# Fitting a nanobody to a DUF4258 domain

The site on this DUF4258 domain-containing protein from Chloroflexota poses a mixed chemical problem. Aromatic side chains need cover, while nearby charges and backbone groups need polar partners or continued access to water. The binder is a nanobody, numbered sequentially along its chain.

Target: MSLRDIQERIQTNNYCLTRHALEECRARQIRLQDVKDAVSNGKVIETHVDDWGFDCFLVAGERFKGDVIHVACKIVEDVLQINMVYYPHPHLWEIDRKRKKR

Starting nanobody: QVQLQESGGGLVQPGGSLRLSCAASGFTSGRWLVGWFRQAPGKEREFVAASFWGGDSANYADSVKGRFTISTDNAKNTVYLQMNSLNSGDTAVYYCAAKKVNLGLYADDNDTVYWGQGTQVTVSS

The predicted pose of the binder on its target:
Amino acid sequence: MSLRDIQERIQTNNYCLTRHALEECRARQIRLQDVKDAVSNGKVIETHVDDWGFDCFLVAGERFKGDVIHVACKIVEDVLQINMVYYPHPHLWEIDRKRKKR
Amino acid sequence: QVQLQESGGGLVQPGGSLRLSCAASGFTSGRWLVGWFRQAPGKEREFVAASFWGGDSANYADSVKGRFTISTDNAKNTVYLQMNSLNSGDTAVYYCAAKKVNLGLYADDNDTVYWGQGTQVTVSS
């Protein structure tokens, strides 16, 4: 799975948000369009495998005007499932690269 | 209510093969993820294989890739795990597991997992 595969599902409206992701977006005033924009211009900065063997991706991308959000997602049966959306703490994250070491 | 019953465990020599079965019933409508997990004595339960019921793709733990195959049989309401080239590291109690997955607009992330009672697989020389 590649960033292109993730971005294609955003572009074709083939995605869903978990209840947790939706609640986090509301709590942080992150619009759905912000999530779509961040994924469309972002980069995969981490991968891992969940408890059921699905590849999971952390996408870092800019929302409007240079602020960065992280979008945790996976592709399940051709649908992009968005599991978490949050603002990373600036000193814990390298813009456009890898997670900063603590 | 969801019920899962494993069978097919037993004693097998290294290099041998075994097929586990999991009789499943009580699935409500929707998409169901089914899988196999295993637990050796004194260790945490670990993922082995998973597939969507009736789906074409499967996930495998690295330690079993190429040796194990998960499949489903709609006519028999059964999930299988074909285990080939067994070695001593495969000795464990094997559990069938299932959970309902919602992939609609507002996916439900309720992670209720239904478990069988387990079947023992022992690989010994």

Nothing here is measured: all structures and all changes in binding come from a model.

## Step 1: F52V/S57R

In CDR2, the binder's Phe52 rests on target Phe54, Val76 and Glu77, while Ser57 has no steady partner. The predicted effect is positive, and the pair enters the working design. Val52 keeps only Glu77, and Arg57 sits near the like-charged target Arg9. Binder Asp56 gains a backbone hydrogen bond to Glu77 as Arg31 loses its salt bridge there, so a resettled CDR2 may explain the gain.

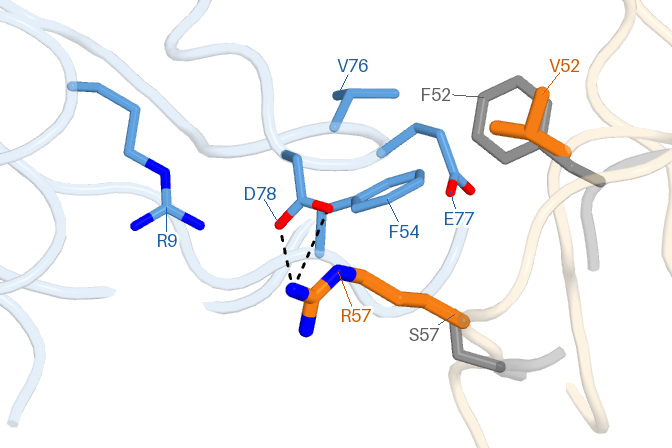
F52V/S57R, with old side chains gray, new ones orange, and target Arg9, Phe54, Val76, Glu77 and Asp78 blue. In every panel, a dashed line is a polar contact in that particular model; the text follows the consensus of the predictions, so the two can differ.

## Step 2: A50G/G55N

The binder's Ala50 packs against target Trp52, and Gly55 grazes target Glu77. This variant is predicted to bind worse and is dropped. Gly50 loses the tryptophan, Asn55 adds nothing, and Asp56's bond to Glu77 disappears, although Arg31's salt bridge returns. Even one methyl group may matter against the indole ring.

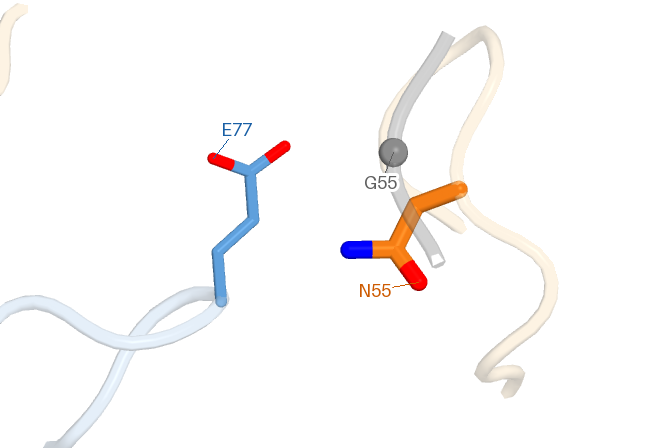
G55N beside target Glu77.

## Step 3: V34A/K99M/L103T

Binder Val34 brushes target Trp52, Lys99 lies against it, and CDR3's Leu103 contacts target Val76. By the model, the variant is far less likely to bind. Ala34 and Met99 preserve their predecessors' contacts, but Thr103 leaves Val76 and only skims target Cys16. Lost hydrophobic packing is a plausible cause.

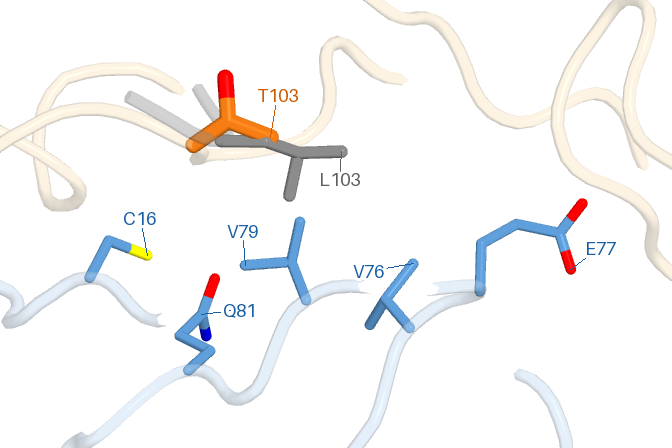
L103T among target Cys16, Val76, Glu77, Val79 and Gln81.

## Step 4: L33E/R57H

CDR1's Leu33 covers target Trp52 and Phe54, and binder Arg57 lies near target Arg9. The predicted effect is negative. Glu33 keeps both rings and forms a salt bridge with target Lys74, while His57 makes little contact. CDR3 loses Leu103's packing on Val76 and a backbone bond to target Arg19. The ion pair may not repay the cost of putting a carboxylate against aromatic rings.

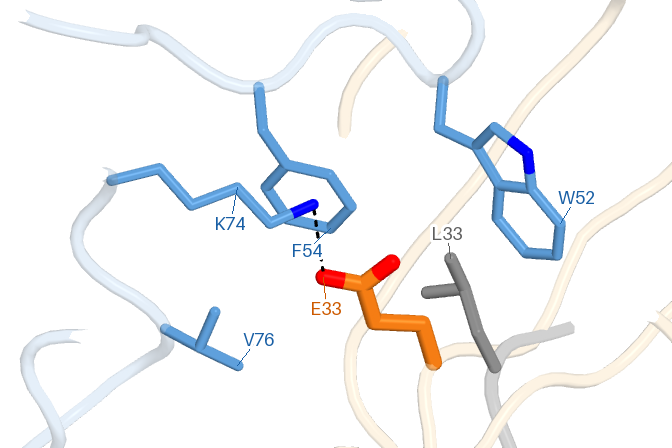
L33E with target Trp52, Phe54, Lys74 and Val76.

## Step 5: G104R/L105R

In CDR3, Gly104 just reaches target Cys16, and Leu105 lightly touches target Tyr15, Cys16 and Leu17. The variant is predicted to bind better and becomes the working design. Arg104 stays peripheral, but Arg105 packs on Tyr15, hydrogen-bonds to the backbone of target Asn13 and Tyr15, and pairs its own backbone with Leu17. Binder Arg57 and Asp109 also gain bonds, to target Glu77 and Arg19 respectively. Better-satisfied backbone groups probably contribute.

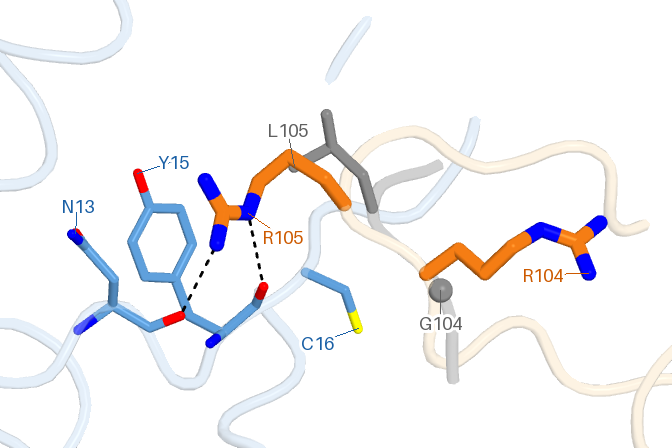
G104R/L105R beside target Asn13, Tyr15 and Cys16.

## Step 6: S29P/A97F

Binder Ser29 has no lasting target contact, and Ala97, at the base of CDR3, grazes target Trp52. The predicted effect is strongly negative. The model cannot place this nanobody with confidence, so contacts offer no explanation. Proline could distort CDR1, or phenylalanine could crowd the tryptophan's pocket.

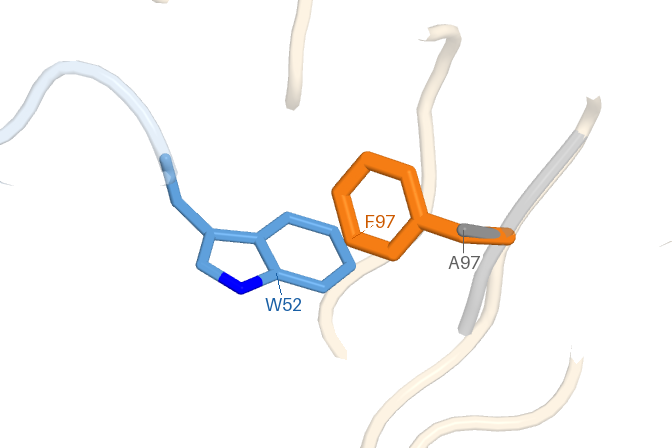
A97F overlaid on the working design's pose, with target Trp52.

## Step 7: D56L/A97F

The binder's Asp56 makes a backbone hydrogen bond to target Glu77, and Ala97 sits at the edge of target Trp52. By the model, this pair is less likely to bind. Leu56 keeps the bond and Phe97 packs on Trp52, but binder Ala50 loses that ring and Arg57 loses a salt bridge with target Asp78. The added bulk may displace existing contacts.

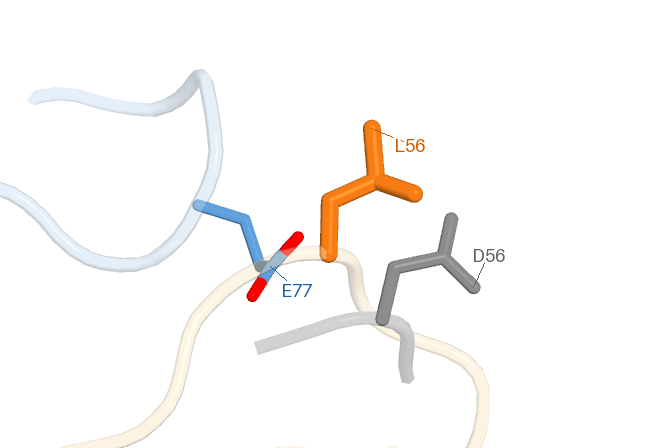
D56L beside target Glu77.

## Step 8: N102I/Y106R

CDR3's Asn102 has a backbone hydrogen bond with target Gln81, and Tyr106 leans on target Leu22. The variant is predicted to bind much worse. Ile102 packs on target Cys16 without that bond, Arg106 leaves Leu22, and CDR2 loses both backbone bonds to target Glu77. Changing these CDR3 contacts seems to unsettle the wider interface.

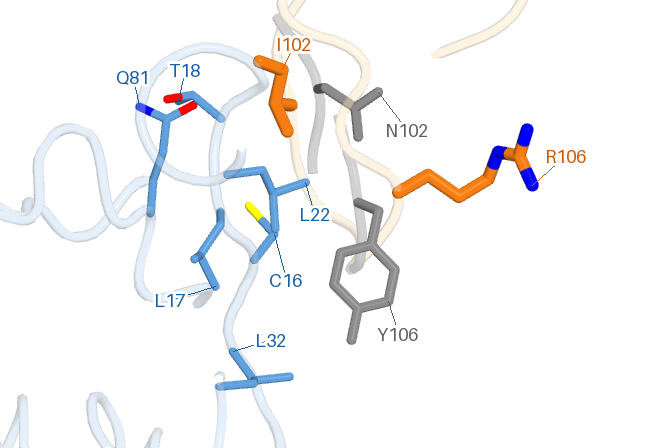
N102I/Y106R with target Cys16, Leu17, Thr18, Leu22, Leu32 and Gln81.

## Step 9: V52F/R57S/R105I

Binder Val52 touches target Glu77, Arg57 engages Glu77 and Asp78, and Arg105 binds along Asn13, Tyr15 and Leu17. The predicted effect is sharply negative. Phe52 regains target Val76, but Ser57 has no partner and Ile105 barely meets the strand. Losing both arginines' polar contacts probably outweighs the extra packing.

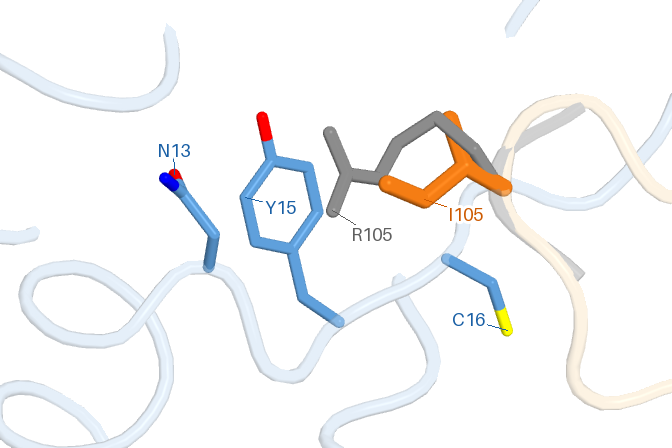
R105I with target Asn13, Tyr15 and Cys16.

## Step 10: N59T/A97P/L103I

The binder's Asn59 hydrogen-bonds to the backbone of target Trp52 and packs on Gly53 and Phe54. Ala97 skims Trp52, and Leu103 covers target Val76 and Glu77. By the model, binding is far less likely. Thr59 retains asparagine's contacts and Pro97 packs on Trp52, but Ile103 loses both of leucine's partners. As with threonine at 103, a β-branched side chain may fit poorly; proline could also strain the loop's base.

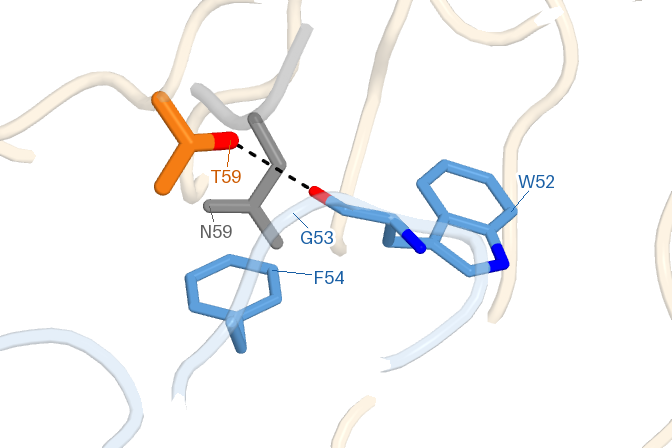
N59T with target Trp52, Gly53 and Phe54.

## Step 11: L33M/N59L

Binder Leu33 lies on target Trp52 and Phe54, while Asn59 bonds to Trp52's backbone. This pair is predicted to bind far worse. Met33 keeps both rings, and Leu59 still packs but has no side-chain donor. CDR2 also loses its bonds to target Glu77 and Asp78, suggesting that asparagine helps position the loop.

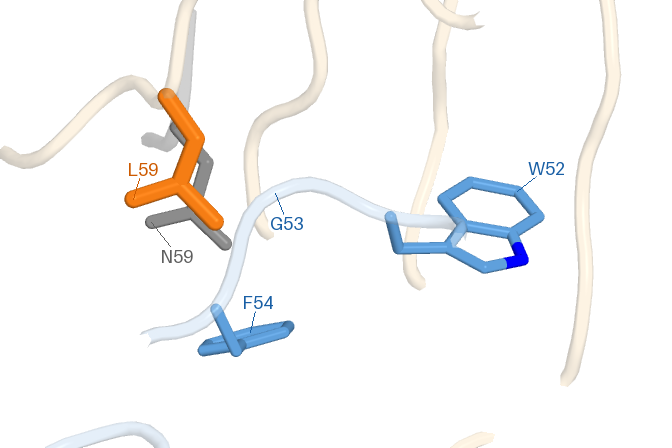
N59L against target Trp52, Gly53 and Phe54.

## Step 12: K99W/R105F/D108Q

In CDR3, Lys99 packs on target Trp52, Arg105 bonds along the Tyr15 strand, and Asp108 forms a salt bridge with target Arg19. The predicted effect is heavily negative. No reliable arrangement of the complex emerges, leaving the cause open, though three charged interface residues are removed at once.

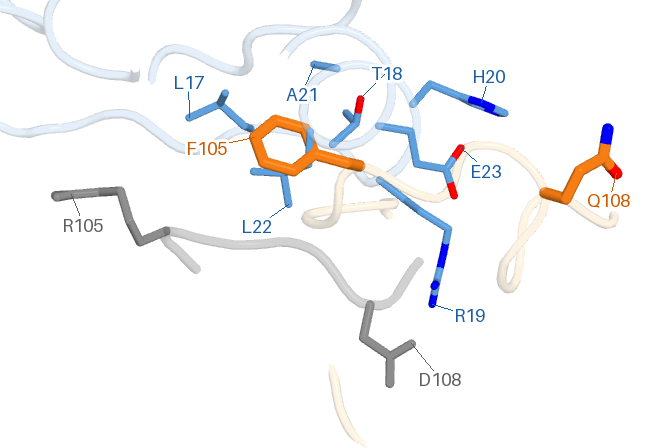
R105F/D108Q overlaid on the working design's pose, with target Leu17 through Glu23.

## Step 13: L33Y/N59M

The binder's Leu33 covers target Trp52 and Phe54, and Asn59 holds Trp52's backbone. By the model, the variant is much less likely to bind. Tyr33 adds packing on target Val76 and a hydrogen bond to Glu77, but Met59 loses the backbone bond and binder residues 52, 56 and 57 lose contacts with Glu77. CDR1 appears to gain at CDR2's expense.

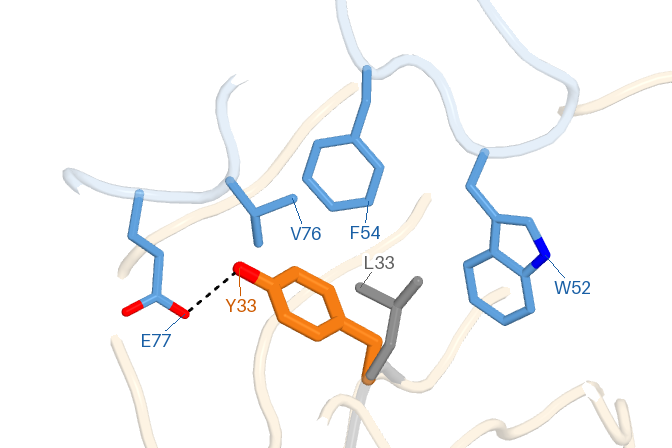
L33Y with target Trp52, Phe54, Val76 and Glu77.

## Step 14: D56L/N110S/T112K

Binder Asp56 has its backbone bond to target Glu77, while CDR3's Asn110 and Thr112 make no steady target contact. The predicted effect is positive, and all three mutations join the working design. Leu56 keeps the bond, and Ser110 and Lys112 remain unpartnered. Binder Asn102 and Asp109 gain packing on target Cys16 and Arg19 respectively, while Arg105 loses its bond to Tyr15.

The contacts explain little, though a more positive binder may suit the acidic Glu77 and Asp78. Since D56L appears here too, Phe97 is the likelier liability in step 7.

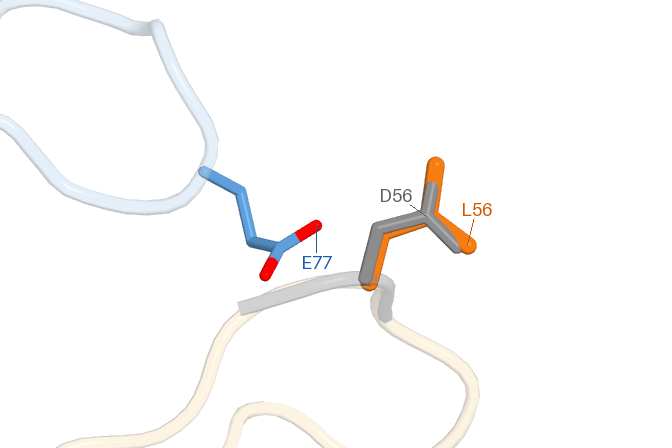
D56L next to target Glu77.

## Step 15: G55R/N59W

CDR2's Gly55 grazes target Glu77, and Asn59 bonds to the backbone of target Trp52 and Gly53. The variant is predicted to bind much worse. Arg55 forms a salt bridge with Glu77, and Trp59 keeps the Trp52 bond but not the one to Gly53. Binder Leu56 and Arg57 lose their backbone bonds to Glu77, perhaps because two bulky residues shift the loop.

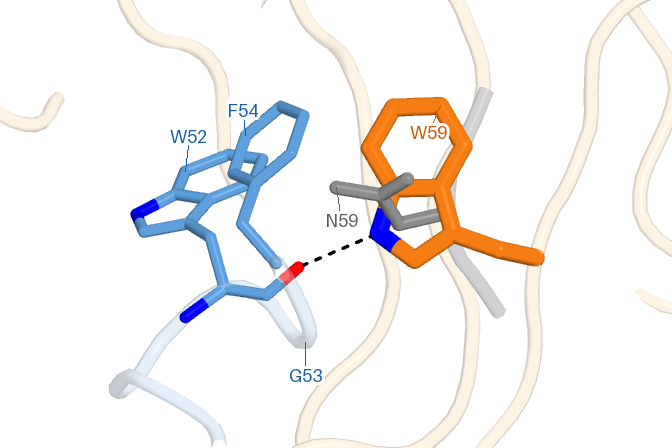
N59W with target Trp52, Gly53 and Phe54.

## Step 16: R104E/D109S

Binder Arg104 brushes target Cys16, while Asp109 packs on target Thr18 and Arg19 and bonds to Arg19's backbone. The predicted effect is negative. Glu104 stays peripheral, Ser109 hardly reaches Arg19, and binder Asn102 loses contacts with target Cys16 and Leu17. Losing aspartate's hold is a plausible reason, though the charge reversal may contribute.

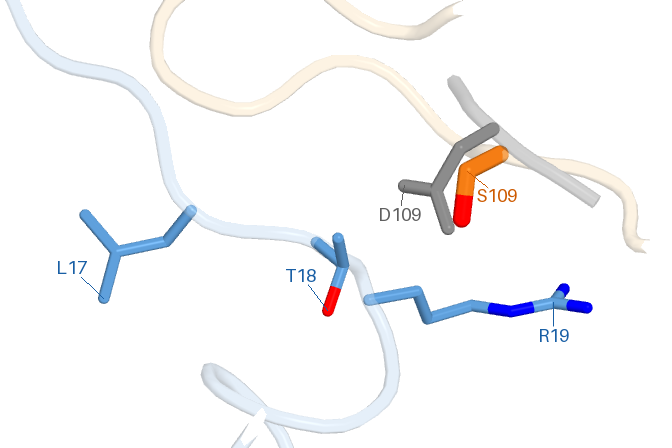
D109S with target Leu17, Thr18 and Arg19.

## The resulting design

The best design comes from step 14 and carries F52V/D56L/S57R/G104R/L105R/N110S/T112K. It is predicted to bind far better than the start, with a confidently modelled interface.

Final nanobody: QVQLQESGGGLVQPGGSLRLSCAASGFTSGRWLVGWFRQAPGKEREFVAASVWGGLRANYADSVKGRFTISTDNAKNTVYLQMNSLNSGDTAVYYCAAKKVNLRRYADDSDKVYWGQGTQVTVSS

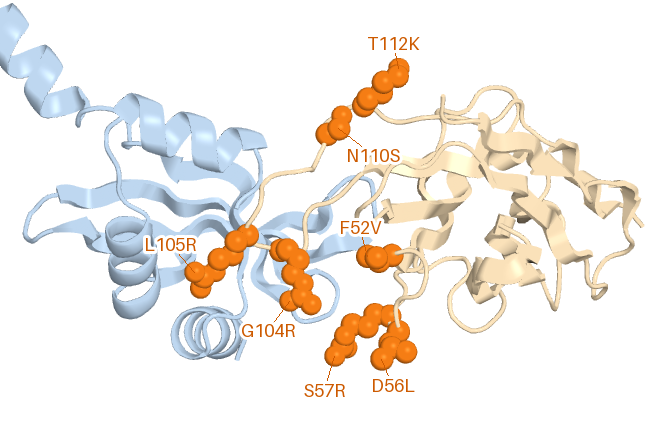
The final complex, with the target pale blue, the binder pale orange and side chains that differ from the start as orange spheres.

## What the predictions favor

Because mutations come in groups, preferences at single positions are inferences. Target Trp52 is the hydrophobic center, enclosed by binder Leu33, Phe37, Phe47, Ala50, Lys99 and Val113. The predictions favor keeping this lining, with alanine at 97. Beside it, Asn59 offers a compact amide to the backbone of target Trp52 and Gly53; every variant replacing it is predicted to bind far worse.

Target Glu77 and Asp78 favor binder Val52, backbone bonds at 56 and 57, and Arg57's positive charge, with Leu103 covering Val76. The target stretch from Asn13 to Arg19 favors polar partners in CDR3: Asn102 at Leu17's backbone, Arg105 at Asn13 and Asp109 at Arg19.

The predictions disfavor β-branching at 103, bulk at 97 and stripping CDR3 of its polar contacts. They also argue against chasing new salt bridges or hydrogen bonds at binder positions 31, 33 or 55, which repeatedly come with losses elsewhere, most often in CDR2's hold on target Glu77.